The starting design was a 79-residue minibinder docked against precorrin-2 dehydrogenase from Eubacteriales. All structures and binding effects here were computed, not measured.

Target sequence: MGAYFPIFINMEGKQVQVFGGGTIAGRRISVLLEFGARICVTAPEISEDLKELAEREANLTLEYRTFRPGELQEADMVLAATDDKNVNDMIYRECRHKGILVNVASDKEKCDFYFPGIAREGEITVGITAGGVNHRKAAQVTADIQKLLKSQEGEDL

Starting binder: RRRFLALSAEELVRLIRRILEILRSYSGADFRVRLDAFPDDDGRRFFVLFFNADGDLVVVMQPRPPSGASEVRELFRRR

The binder's third strand paired with a target strand, making backbone hydrogen bonds to Thr125, Gly127 and Thr129. Its first helix lay along the target helix running from Gln140 to Leu149. Each step mutated the working design, the best sequence so far, and was compared with it.

## Step 1: R1A+V60K

Binder Arg1 grazed the target's Leu157, while Val60 rested on target Pro6 and Phe8 and bonded to Gly127's backbone. The sequence containing R1A+V60K was predicted to bind far more loosely and was dropped. No reliable pose emerged. A charge against that nonpolar patch is the likely problem, though lysine was not tested alone.

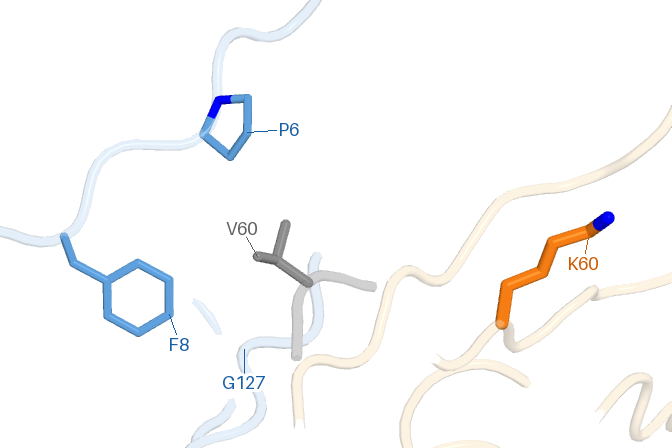
V60K overlaid on the earlier pose near target Pro6, Phe8 and Gly127, with the old side chain gray, the new one orange and target residues blue. Throughout, dashed lines are the polar contacts of just the one model drawn; the text counts only contacts that most of the models share.

## Step 2: Y26N

Tyr26, on the binder's first helix, covered target Gln140, Val141 and Asp144, hydrogen-bonding to the last. Y26N appeared to compromise predicted binding and was discarded. Asparagine kept that bond but packed only against Val141, suggesting that the ring's broad surface mattered.

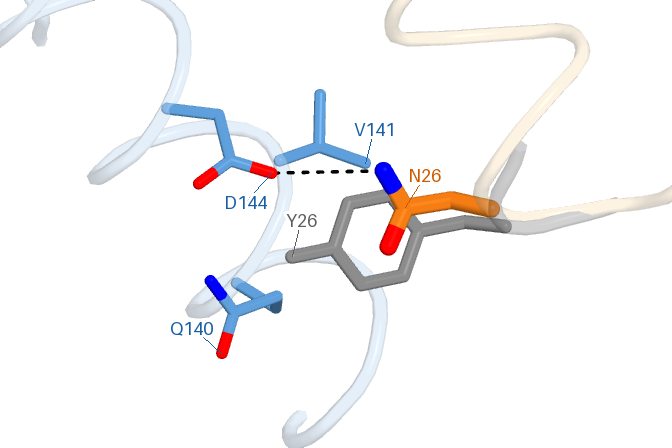
Y26N beside target Gln140, Val141 and Asp144.

## Step 3: F4I+I22L

Binder loop residue Phe4 touched target Gln152 and Glu153; helical Ile22 met target Asp144, Ile145 and Leu148. The predicted call was no real difference, so neither stayed. Ile4 reached target Leu157 and Glu155's backbone, while Leu22 met target Val141 and Asp144, apparently an even trade.

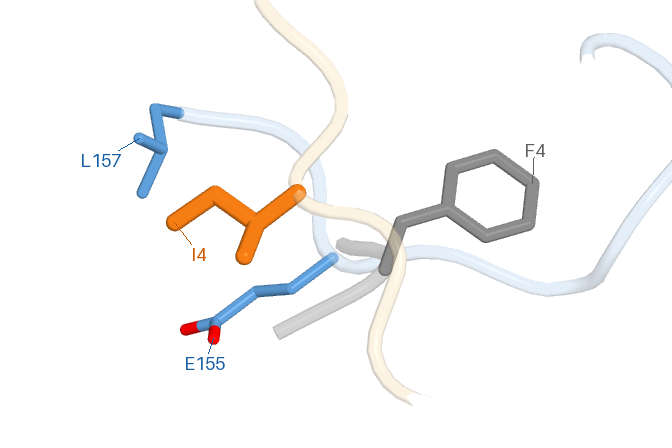
F4I near target Glu155 and Leu157, with the old binder overlaid on the new pose.

## Step 4: R1K+L7F

In the binder's opening loop, Arg1 brushed target Leu157 and Leu7 leaned on target Ile124. The variant bound about as tightly in the model and was set aside. Neither replacement held a contact, so the originals probably contributed little.

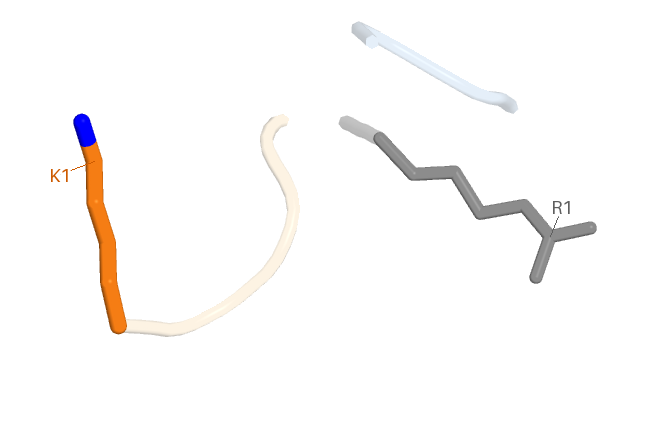
R1K, with the old binder overlaid on the new pose and no target residue close enough to draw.

## Step 5: R3Y+F51T

Binder Arg3 lay against target Leu157, while Phe51, on the second strand, had no lasting contact. The pair appeared to boost predicted binding and entered the working design. Neither new residue steadily touched the target, but binder Asp56 gained a salt bridge to target Lys137, and binder Leu57 left target Pro6. The benefit may have been indirect.

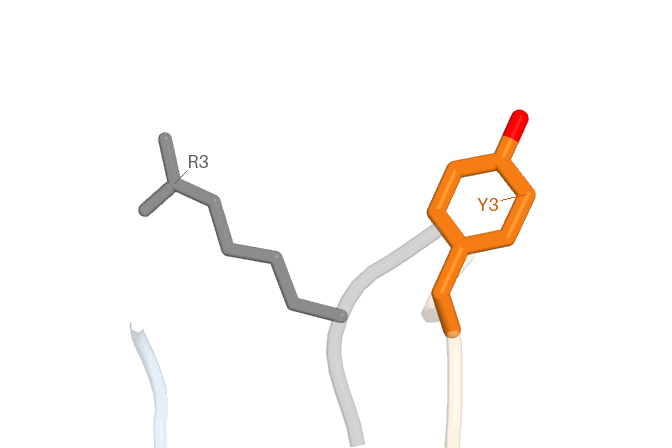
R3Y, with the old binder overlaid on the new pose and no target residue within drawing range.

## Step 6: M61L

Met61, on the binder's pairing strand, skimmed target Phe8, Ile124 and Thr125 in the current model. The computed call was a tie, and methionine stayed. Leucine settled against target Val126, plausibly an equivalent hydrophobic fit.

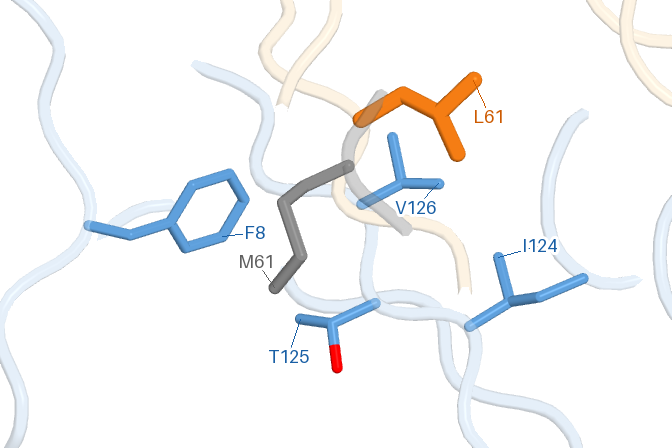
M61L among target Phe8, Ile124, Thr125 and Val126.

## Step 7: Y26H

Binder Tyr26 still covered target Gln140, Val141 and Asp144. The histidine version was predicted to bind with much the same tightness and was not kept. It retained the Asp144 hydrogen bond and packed against both Gln140 and Val141. Unlike asparagine, this ring apparently offered enough surface.

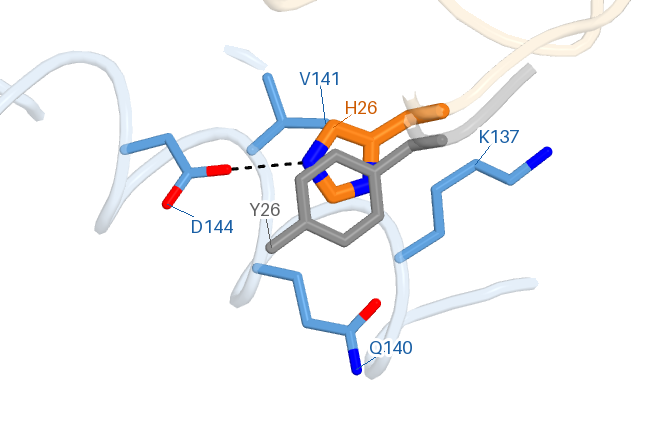
Y26H near target Lys137, Gln140, Val141 and Asp144.

## Step 8: R14H+L57F

The binder's helical Arg14 had no stable contact, and loop residue Leu57 brushed target Ile128 and Thr129. The pair looked neutral for predicted binding and was left out. His14 remained unengaged. Phe57 reached target Ala130, Lys137 and Val141, but binder Asp56 lost its salt bridge, perhaps cancelling the gain.

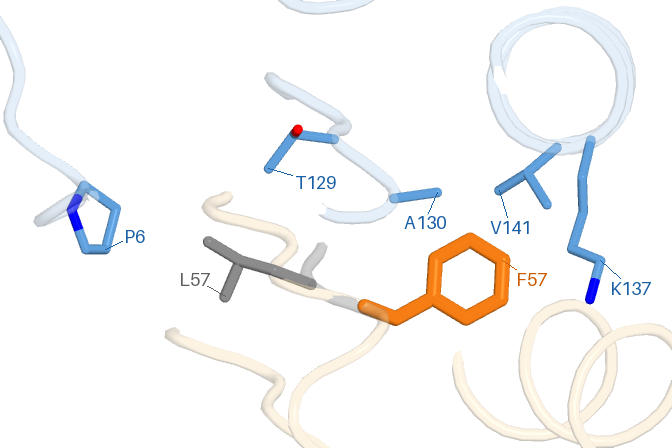
L57F among target Pro6, Thr129, Ala130, Lys137 and Val141.

## Step 9: V59S

Val59, within the binder's pairing strand, lightly touched target Val126 and Gly127. The predicted call was far worse, so valine stayed. The model could not place the variant with confidence. Valine is hydrophobic and favors strands, and serine may have undermined both packing and strand shape.

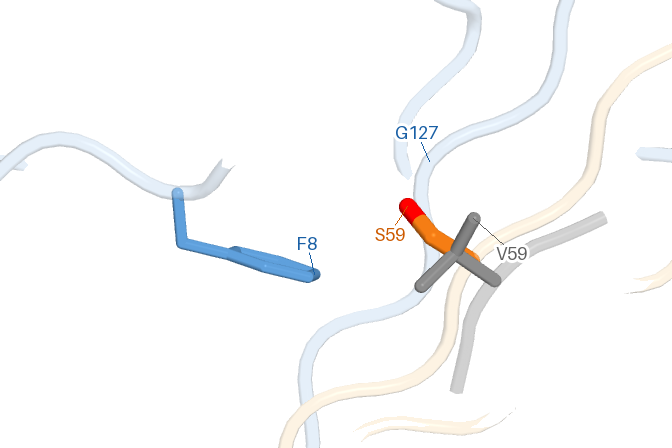
V59S near target Phe8 and Gly127.

## Step 10: F47D+V60L

Binder loop residue Phe47 rested on target Phe8, while Val60 now only grazed target Thr125 and Val126. The sequence containing both mutations was predicted to bind more tightly and became the working design. Asp47 still met Phe8; Leu60 covered target Pro6, Ile7 and Phe8 and bonded to Gly127's backbone. Binder Tyr26 and Leu57 also engaged target Lys137. Leucine's longer reach is a plausible explanation, but neither mutation was isolated.

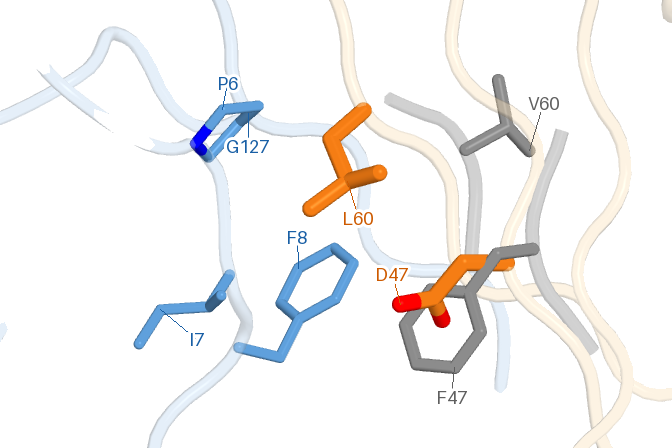
V60L and F47D near target Pro6, Ile7, Phe8 and Gly127, with the old binder overlaid on the new pose.

## Step 11: L60F+Q62D

Binder Leu60 covered target Pro6, Ile7 and Phe8; along the strand, Gln62 touched Phe8 and bonded to target Thr125's backbone. The pair appeared to weaken modeled binding and was rejected. Both backbone bonds survived, but Phe60 traded target Ile7 for Pro116 and Gly127, and binder Tyr26 lost its bond to target Lys137. Either the bulkier ring or the new negative charge could have been responsible.

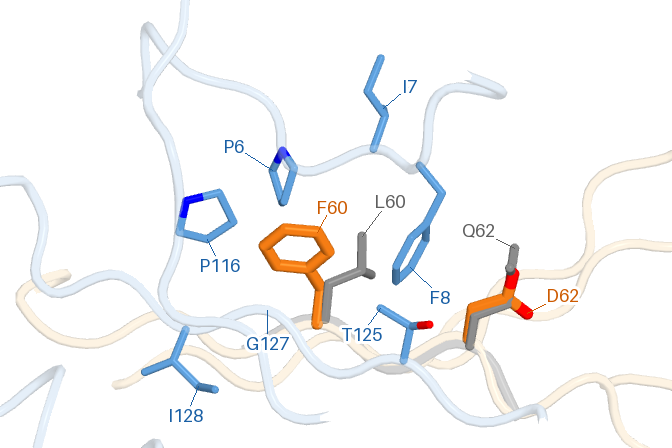
L60F and Q62D near target Pro6, Ile7, Phe8, Pro116 and Thr125.

## Step 12: R14D+L15I

On the binder's first helix, Arg14 was unengaged and Leu15 met target Leu148 and Leu149. The computed call was no clear change, and neither was retained. Asp14 grazed target Gln152, and Ile15 shifted onto it, suggesting some latitude here.

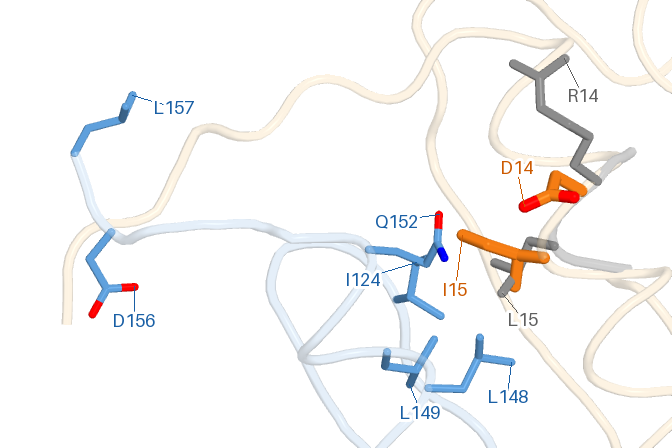
L15I and R14D near target Leu148, Leu149 and Gln152.

## Step 13: V59G

Binder Val59 now sat against target Ile128. The glycine variant was predicted to bind far more loosely and was discarded. The pose shifted: Gly59 bonded to target Gly127's backbone, and binder Leu57 left target Lys137 and Val141. As with serine, losing the branched hydrophobic side chain probably unsettled the strand pairing.

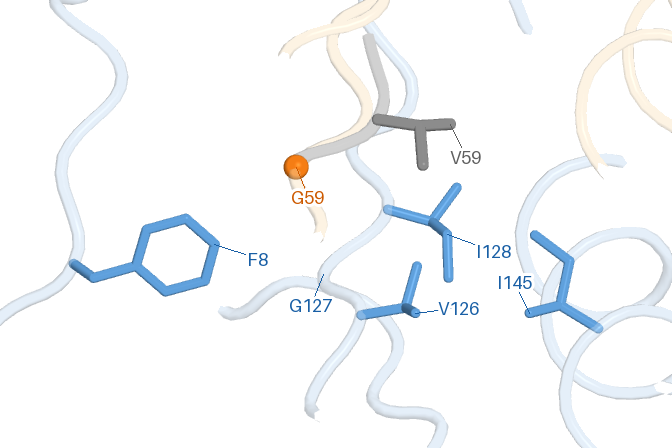
V59G among target Phe8, Val126, Gly127, Ile128 and Ile145.

## Step 14: S25R

Ser25, on the binder's first helix, made no steady target contact. S25R appeared neutral for predicted binding and was not adopted. Arginine formed a salt bridge with target Asp144, but exposed charge pairs compete with water, which may explain the lack of benefit.

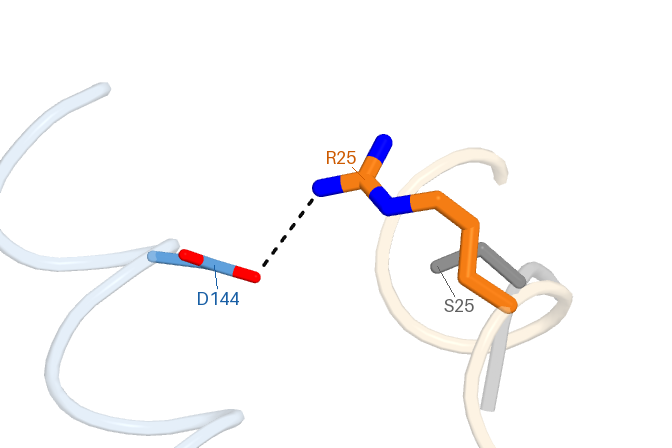
S25R beside target Asp144.

## Step 15: Y3K+R64L

Binder Tyr3 had no lasting contact, while Arg64, just past the pairing strand, formed a salt bridge with target Glu123. The predicted call was worse, so both originals stayed. Lys3 skimmed target Asp156, Leu64 lost contact, and the pose moved. The missing bridge is a likely cause, though Y3K may have contributed.

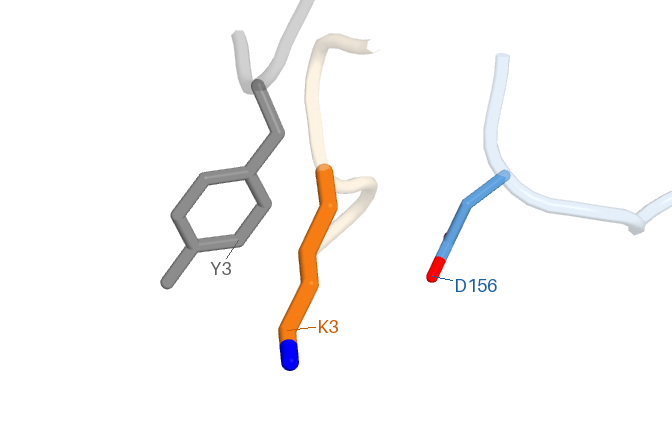
Y3K near target Asp156, with the old binder overlaid on the new pose.

## Step 16: L60S+Q62V

Binder Leu60 spanned target Pro6, Ile7 and Phe8, with Gln62 also touching Phe8. The variant bound more loosely in the model and was dropped. Both replacements kept their backbone bonds and Phe8 contacts, but Ser60 no longer reached Pro6 or Ile7. That lost coverage could explain the result, although Q62V was not tested separately.

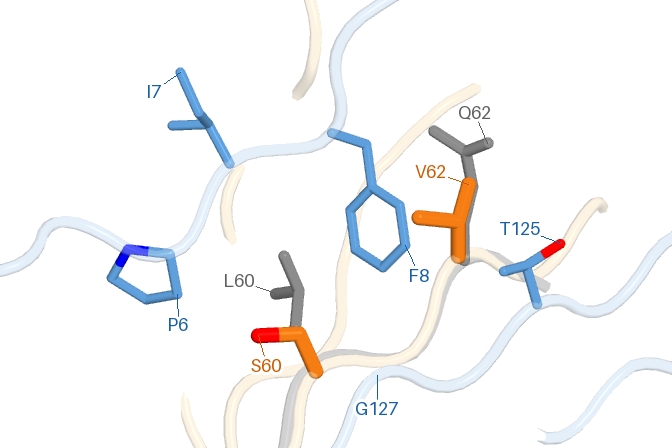
L60S and Q62V near target Pro6, Ile7, Phe8, Thr125 and Gly127.

## Step 17: L5S+V58L

Binder loop residue Leu5 brushed target Glu153 and Gly154; strand residue Val58 touched target Pro6 and Thr129, bonding to the latter's backbone. The pair seemed to leave predicted binding unchanged and was set aside. Ser5 met target Glu123, and Leu58 reproduced valine's contacts, so either hydrophobic residue apparently fitted.

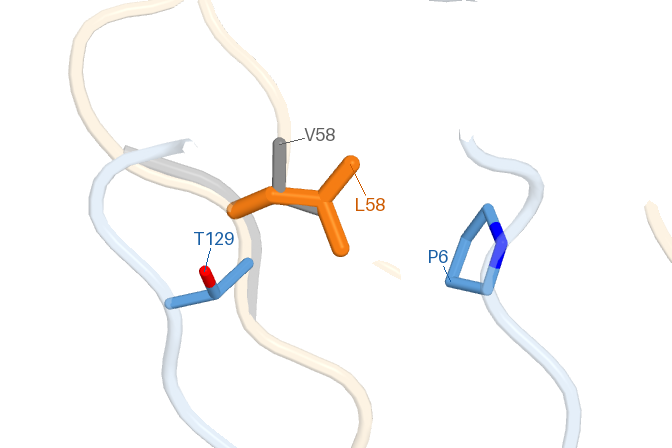
V58L beside target Pro6 and Thr129.

## Step 18: Q62R

Binder Gln62 touched target Phe8 and bonded to Thr125's backbone. The computed call was better, and Q62R joined the working design. Arginine kept the same contacts, while binder Phe38 gained one with target Phe5. Arginine can lie favorably across aromatic rings, but the contacts alone did not establish the reason.

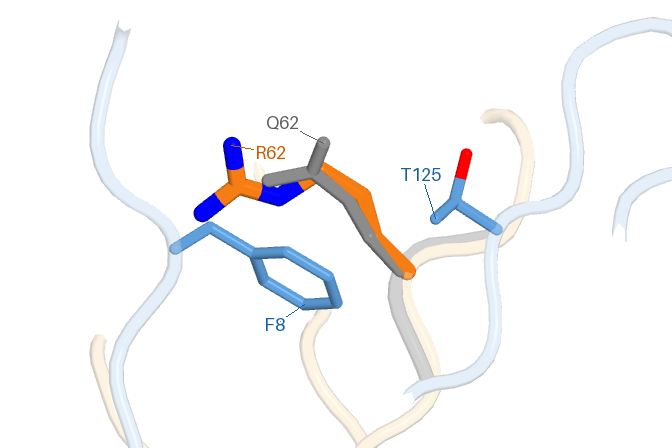
Q62R beside target Phe8 and Thr125.

## Step 19: R14K

The binder's helical Arg14 just reached target Leu157. The sequence containing R14K was predicted to bind about as tightly, so arginine stayed. Lysine held no contact, consistent with a peripheral position.

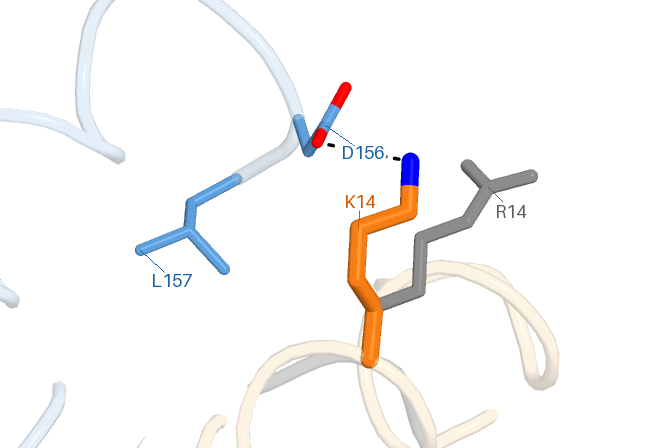
R14K near target Asp156 and Leu157.

## The final design and the target's preferences

The best design came from step 18 and carried R3Y+F47D+F51T+V60L+Q62R. It was predicted to bind far better than the start, with a confidently modeled interface.

Final binder: RRYFLALSAEELVRLIRRILEILRSYSGADFRVRLDAFPDDDGRRFDVLFTNADGDLVVLMRPRPPSGASEVRELFRRR

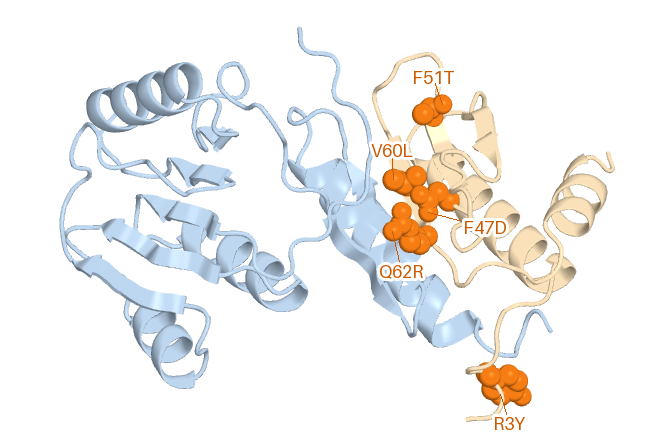
The final complex, with the target pale blue, the binder pale orange and side chains differing from the start as orange spheres.

The predictions favored a binder strand paired with target Thr125, Gly127 and Thr129. On that strand, they favored valine at 59 against target Ile128, leucine at 60 over target Pro6, Ile7 and Phe8, and arginine at 62 beside Phe8. Binder positions 58 and 61 tolerated leucine. At the flanks, the best design had salt bridges from Asp56 to target Lys137 and from Arg64 to target Glu123.

Against the target helix, the models favored a hydrogen-bonding ring, tyrosine or histidine, at binder position 26, with aliphatic side chains at 15 and 22 near target Leu148. Binder position 14 seemed permissive.

The predictions argued most clearly against serine or glycine at binder position 59, and also against asparagine at 26. Lysine, serine or phenylalanine at 60, aspartate or valine at 62, and leucine at 64 also looked worth avoiding, though each was tested only alongside another mutation.